Interviewer: What surface does this minibinder cover?

Designer: It covers a greasy, arginine-edged helix and the neighbouring loops of the target, an SRPBCC family protein. All structures and effects on binding here are computed, not measured.

Interviewer: The target sequence is: MATPRSCHAEASVWLSLAPDNAWDVVMDWDRQSRWMLFTRVWATANGGTGIGGGVAARTSVGGVGFTDHMVITHWDPPRECTVKHLGKIVRGTGTFAIEPASSTAASSAPAGSGFTWSEDVVPPFGRVGVFVWPVVRPVFEAMMRISLRRLVREVGA

The binder starts as: SIRDYIEEELTSVYDELVGDPDMSKSEIAEAYESLAEIFGALGELAASDDFDEDDEDFVVESLELSGEAYSIAEEKLEELESQ

Predicted structure:
């Protein structure tokens, strides 16, 4: 019998920013607190940059919350950052990926970047977590999508 | 509509949690079940093809109220167990 190893969630948005500028915005962890729903984010080690950099996030909805500690395991500006979740509640990896509007087109293409936020997480509480994931995933992905819409408003305002 | 369902059920659960000082453990358990059903309905709404900015605001507000309702339920359960 196959055992689920992780559950996937992702959301994408288009930003009217060149890749380097999009990177600066999304990797500003303090600024992430403005657009990521119910979440405050801050650097905990090495300024939150580079492999081994530390990041923490506090997610709280109506007084129910937890703090998630992460370490950067992949750092490829301006394209990709992967973090590993170090906590007991959220386990797995999160990835922030930026794709240029066209990496093969001449610079005459409109300025812009595709931004994808994805999570590959092991549900907490073993089999109970896996059992409830179908209920949790739609809301989690909705929160991710709404957060990315707030990011678009944050950068376009 | 699914928004009407969510609003009606969430208001009902929230008002009971806020307004009833003598909820039993079984009534608190029912509140948790209702919050779980509301959570699922929010996911269904958020996945709809015609999801728009008004729906976005509704989902954010409903999630915050759901979390507050959950916190109140946790406090009530903790008080019952400490008595």

What happens with L42K, where the binder's leucine grazes target V139?

Designer: Predicted affinity decreases sharply, and no reliable pose emerges. Lysine's charge probably suits this greasy neighbourhood poorly.

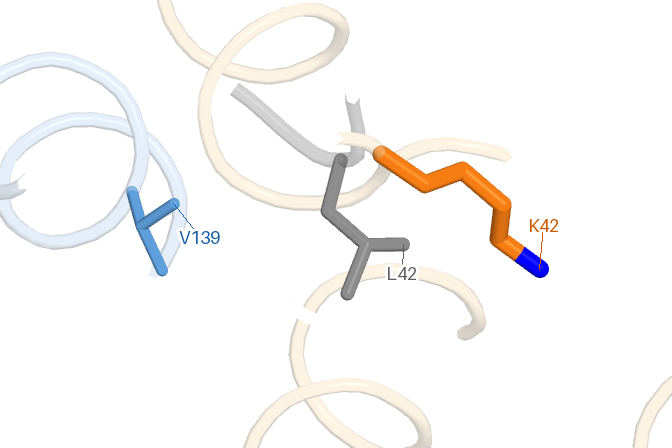
L42K is overlaid on the earlier pose near target V139, with the old side chain gray, the new orange and the target's residues blue. Only one of the repeated predictions is pictured each time, with dashes for its possible hydrogen bonds; the description keeps to bonds found in a majority of the models.

Interviewer: The next candidate combines F39Y, A46L, D52E and E68S. What do the original residues touch?

Designer: F39 rests against target V135 and V139, A46 meets A142, D52 brushes R149, and E68 shares a backbone hydrogen bond with G62. The candidate greatly underperforms in silico and has no dependable placement. Leucine may crowd target A142, but no replacement can be singled out.

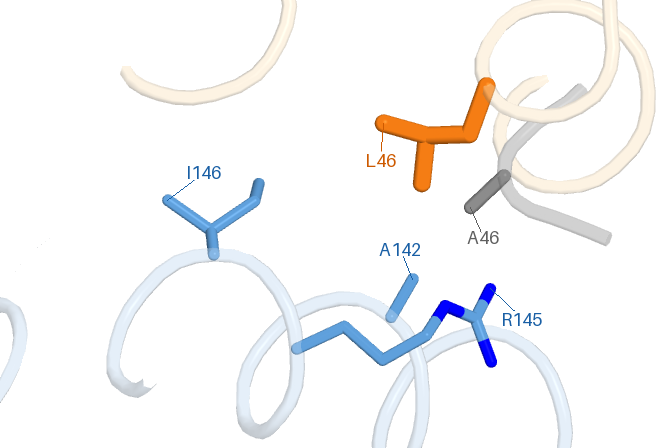
A46L is shown with target A142, R145 and I146.

Interviewer: And F39S, E53Q, V59M and L63E?

Designer: Alongside F39's valine contacts, E53 forms a salt bridge with target R153, V59 touches I146, and L63 meets F38, V139 and M143. Predicted affinity is far lower, with the pose unresolved. Losing an aromatic ring and adding a charge plausibly spoils the hydrophobic centre.

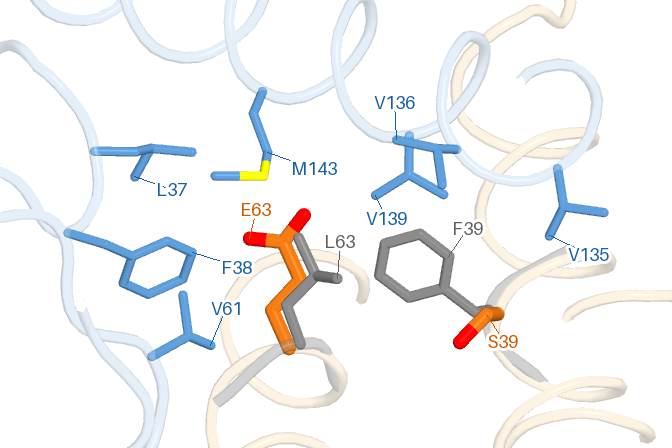
L63E and F39S are overlaid on the earlier pose near target F38, V135, V139 and M143.

Interviewer: What about E53W alone, replacing the partner of target R153?

Designer: This candidate is much less likely to bind, by the model, and finds no convincing pose. Tryptophan may be too bulky and nonpolar beside that arginine.

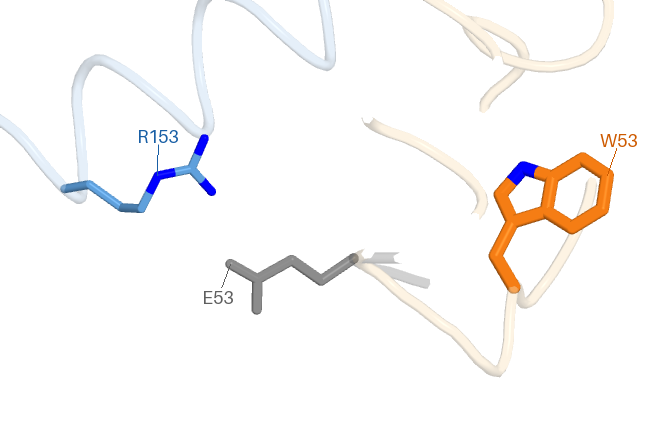
E53W is overlaid on the earlier pose beside target R153.

Interviewer: V60, on the binder's third helix, nestles among target L37, F38 and I146. How does V60D fare?

Designer: It is expected to be a far weaker binder, with no settled pose. Burying aspartate there would probably strip water from its charge without compensation. The starting design remains the running best.

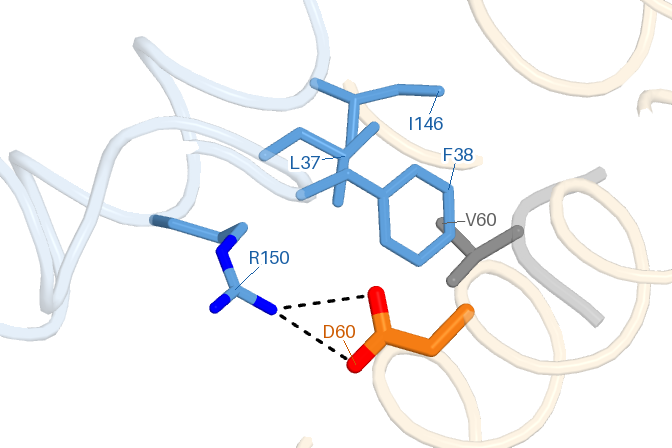
V60D appears with target L37, F38, I146 and R150.

Interviewer: What do G43A and A46S do on the second helix?

Designer: G43 skims target P138 and V139, while A46 lies against A142. The pair outperforms the start in silico and becomes the running best. A43 now packs against target P138, and S46 hydrogen-bonds to R145. Elsewhere, binder E53 gains packing against R153, and L63 loses it against V139. The added methyl may fill a gap while the hydroxyl finds a polar partner, though their contributions are not separated.

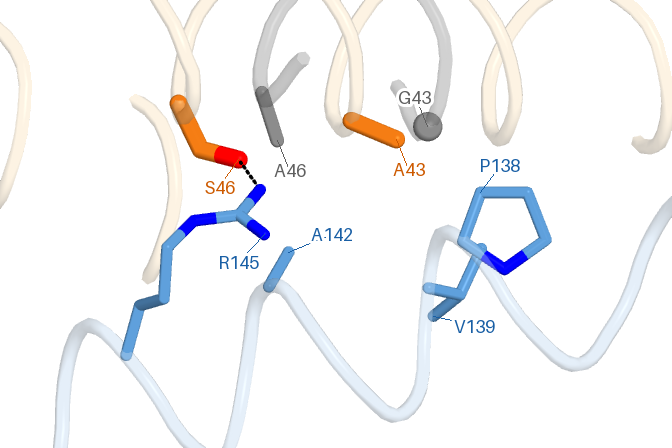
G43A and A46S are shown with target P138, V139, A142 and R145.

Interviewer: On that background, what about F51E, E53D, E56Q and E68R?

Designer: F51, in a binder loop, lies against target I146 and R149. E53 pairs with R153, E56 touches I146 and forms salt bridges with both arginines, and E68 meets G62. Predicted affinity decreases steeply, leaving no trustworthy pose. Disrupted packing and charge pairing around the arginines could both contribute.

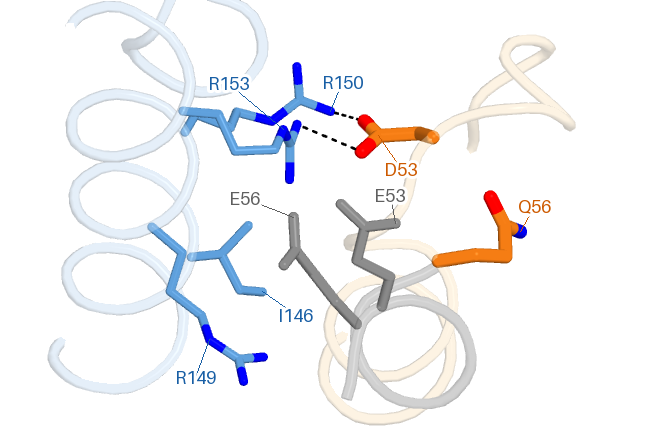
E56Q and E53D appear with target I146, R149, R150 and R153.

Interviewer: How about A36G, A43I, E56F and G67V?

Designer: A36 lightly touches target V135, A43 meets P138, E56 holds R149 and R153, and G67 skirts V61, G62 and V64. The candidate heavily underperforms in silico and cannot be placed reliably. It removes E56's charge and adds bulk where space may be tight, either of which might be responsible.

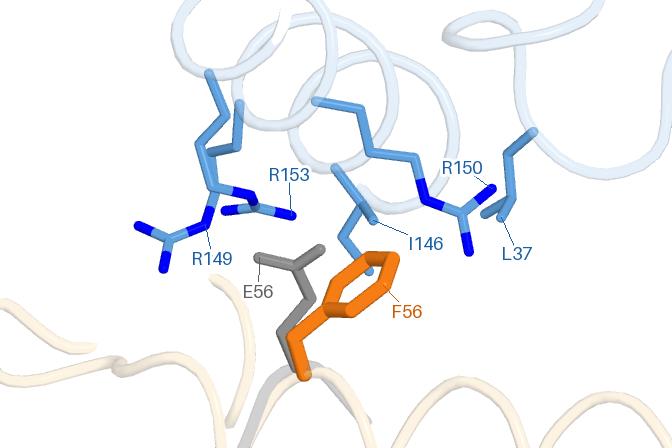
E56F is overlaid on the earlier pose near target I146, R149 and R153.

Interviewer: S46 hydrogen-bonds to target R145, and binder E64 leans on target F38. What follows from S46A with E64Q?

Designer: Predicted affinity is lower. A46 returns to target A142, and Q64 only brushes F38, V61 and G62. Binder S71 regains a hydrogen bond to the backbone of target G62, apparently too little to offset the lost serine bond and looser packing.

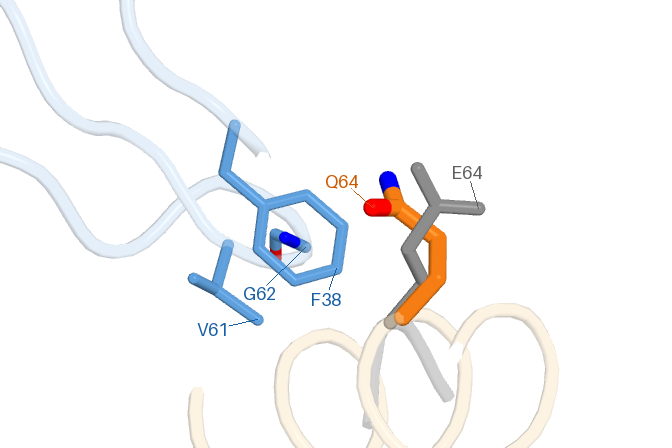
E64Q is shown with target F38, V61 and G62.

Interviewer: And S24T, L65I, S66F and G67A?

Designer: Of these, only G67 has even a faint steady contact, with the target loop around G62. The candidate is far less likely to bind, by the model, and its pose is uncertain. Crowding or disturbed binder folding is possible, but the contacts do not settle it.

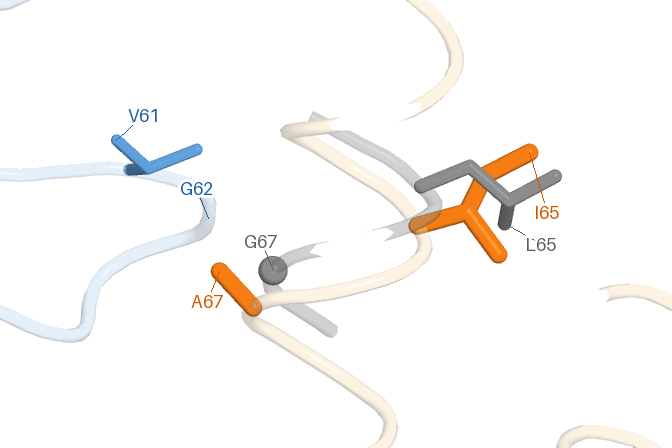
G67A and L65I appear with target V61 and G62.

Interviewer: In the running best, S71 just reaches target V64. What does S71G do?

Designer: Predicted affinity increases, so S71G joins G43A and A46S. Glycine still only grazes target V64, and binder E53 loses its packing against R153 while keeping the salt bridge. These contacts do not explain the gain.

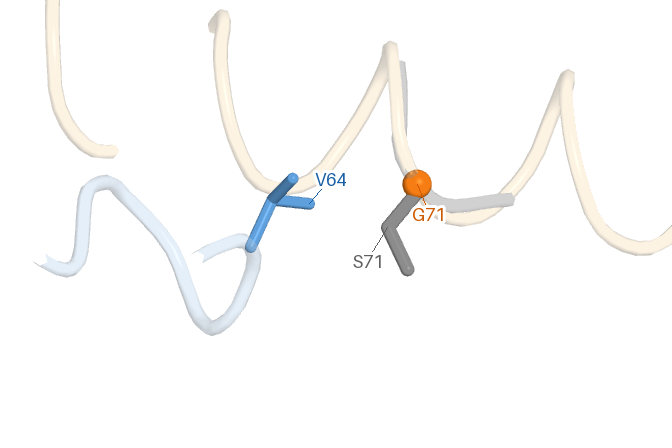
S71G is shown beside target V64.

Interviewer: What about F51Y with L63I?

Designer: F51 covers target I146 and R149, and L63 rests on F38. This is expected to be a much weaker binder. Y51 packs against and hydrogen-bonds to R149 but leaves I146, as does binder V59. I63 reaches target F38, V139 and M143. Uncovering I146 may outweigh the added contacts, though neither replacement is isolated.

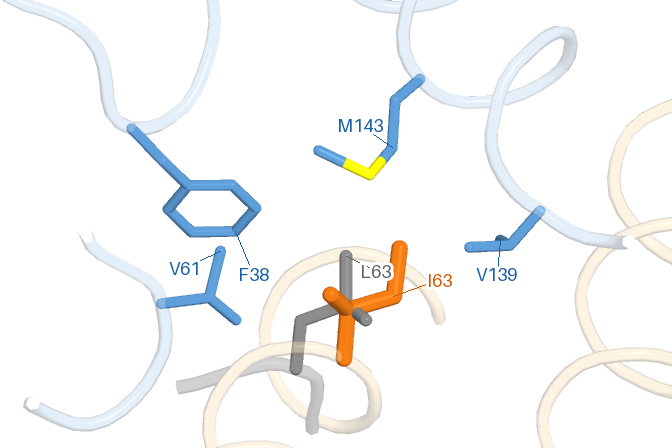
L63I appears with target F38, V61, V139 and M143.

Interviewer: Binder A36 now sits against target V135. How does A36I compare?

Designer: Predicted affinity is about the same, and alanine stays. Isoleucine touches the same valine, so the extra bulk seems to add little.

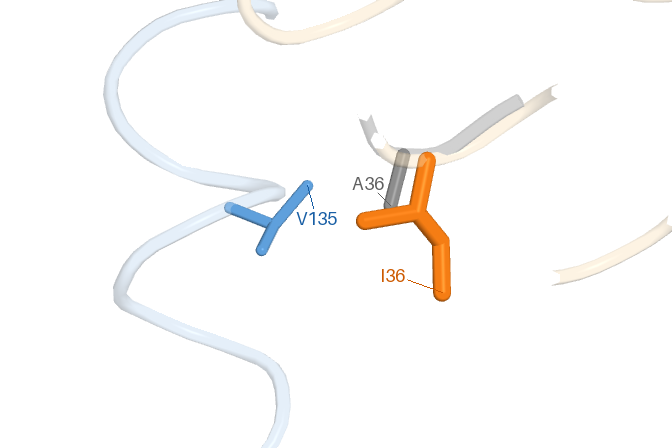
A36I is shown beside target V135.

Interviewer: What happens with I38L, E53Q, S66A and E68K?

Designer: Binder I38 and S66 have no lasting target contact, E53 forms its salt bridge with target R153, and E68 lies against G62. Predicted affinity is higher, and all four enter the running best. Q53 hydrogen-bonds to R153, K68 keeps the G62 contact, and L38 and A66 remain off the interface. A neutral polar partner apparently suffices for R153 here, but the source of the gain is unclear.

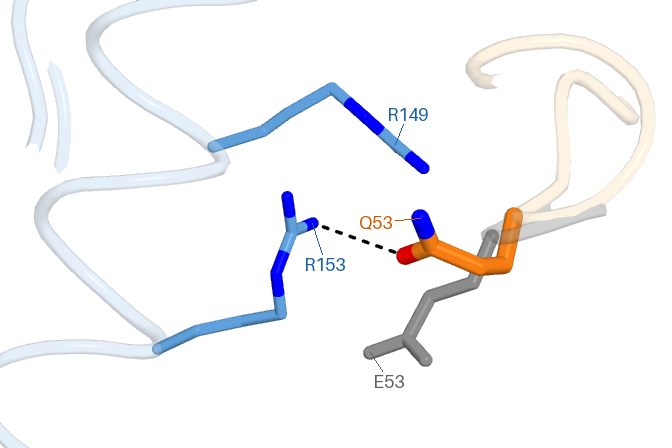
E53Q appears with target R149 and R153.

Interviewer: And Y32L, where the binder's tyrosine makes no regular contact with the target?

Designer: It performs about equally in silico and is not carried forward. Leucine makes no steady contact either, which fits a position outside the interface.

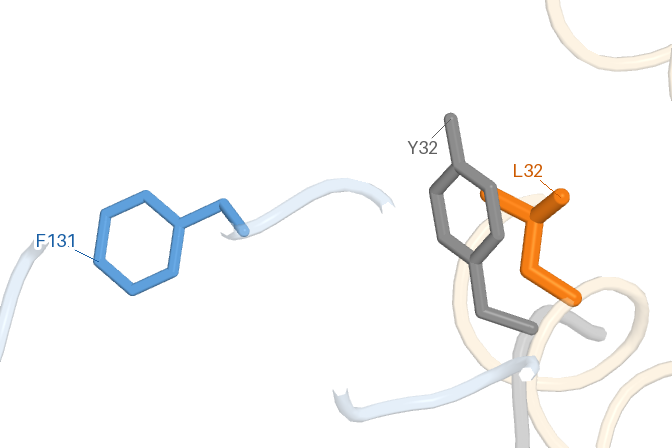
Y32L is shown with target F131.

Interviewer: How do E56S and E64F fare together?

Designer: E56 touches target I146 and pairs with R149 and R153, while binder E64 meets target F38. Predicted affinity decreases greatly, and no credible pose remains. Short, neutral serine cannot make those salt bridges, a likely cause, though phenylalanine's bulk may also interfere.

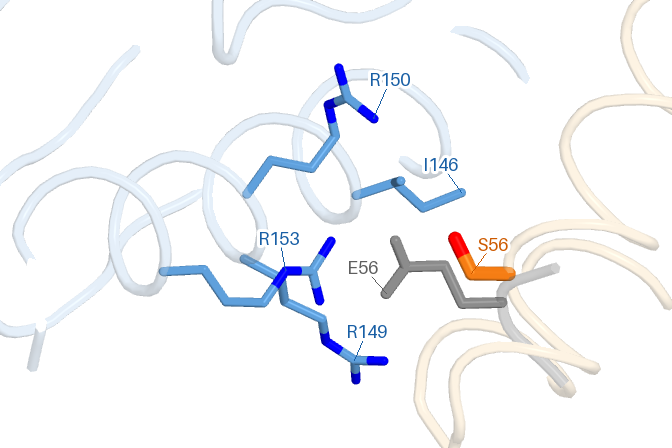
E56S appears with target I146, R149, R150 and R153.

Interviewer: What about F51E and D52Q in the binder's loop?

Designer: F51 lies across target I146 and R149, and D52 brushes R149. The candidate underperforms in silico by a wide margin. E51 gains a salt bridge with R149, but the ring's packing is gone, and Q52 has no steady contact. Charge pairing seems a poor substitute for covering I146, although D52Q may share the blame.

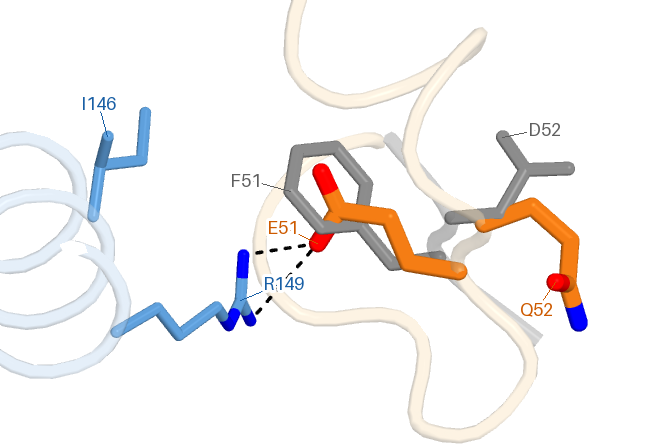
F51E and D52Q are shown with target I146 and R149.

Interviewer: And F39A, A43V, E56Q and L63V?

Designer: F39 meets target V139, A43 meets P138, E56 engages I146, R149 and R153, and L63 touches F38. The candidate is much less likely to bind, by the model, with no clear placement. Smaller hydrophobic side chains at 39 and 63, crowding at 43 and lost salt bridges could each matter.

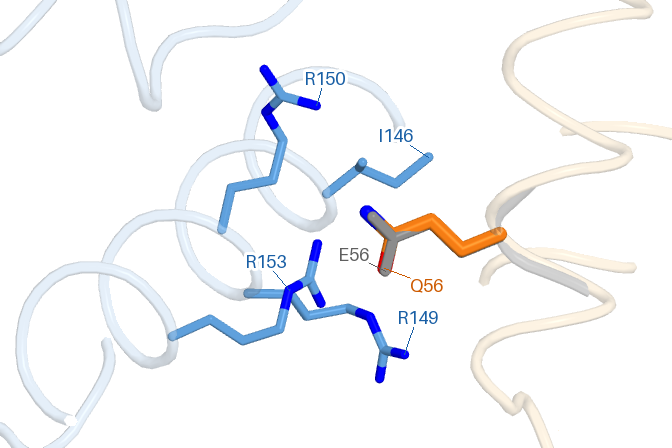
E56Q is overlaid on the earlier pose near target I146, R149 and R153.

Interviewer: Which design is best overall?

Designer: The one carrying I38L, G43A, A46S, E53Q, S66A, E68K and S71G. Its predicted affinity is far higher than the start's, and its interface is modelled with confidence.

Its sequence is: SIRDYIEEELTSVYDELVGDPDMSKSEIAEAYESLAELFGALAELSASDDFDQDDEDFVVESLELAGKAYGIAEEKLEELESQ

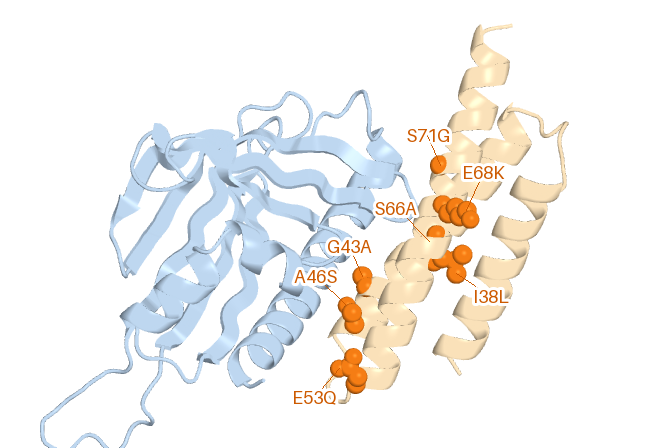
The final complex shows the target in pale blue and the binder in pale orange, with side chains changed from the start as orange spheres.

Interviewer: So what does this target want from a binder?

Designer: The predictions favor a hydrophobic centre: binder F39 on target V139, F51 and V59 on I146, V60 among L37, F38 and I146, and L63 on F38. Around it, they favor polar partners for the target's arginines: serine at 46 for R145, glutamate at 56 for R149 and R153, and glutamine or glutamate at 53 for R153. Small residues suit 43 and 71, while binder K68 and Y70 rest on target G62 and V64.

Single replacements argue against lysine at 42, aspartate at 60 and tryptophan at 53. Grouped replacements suggest, less firmly, keeping F51 and E56 and avoiding bulk at 43, 46 and 67. Above all, the predictions favor adding polar contacts without giving up coverage of the hydrophobic patch.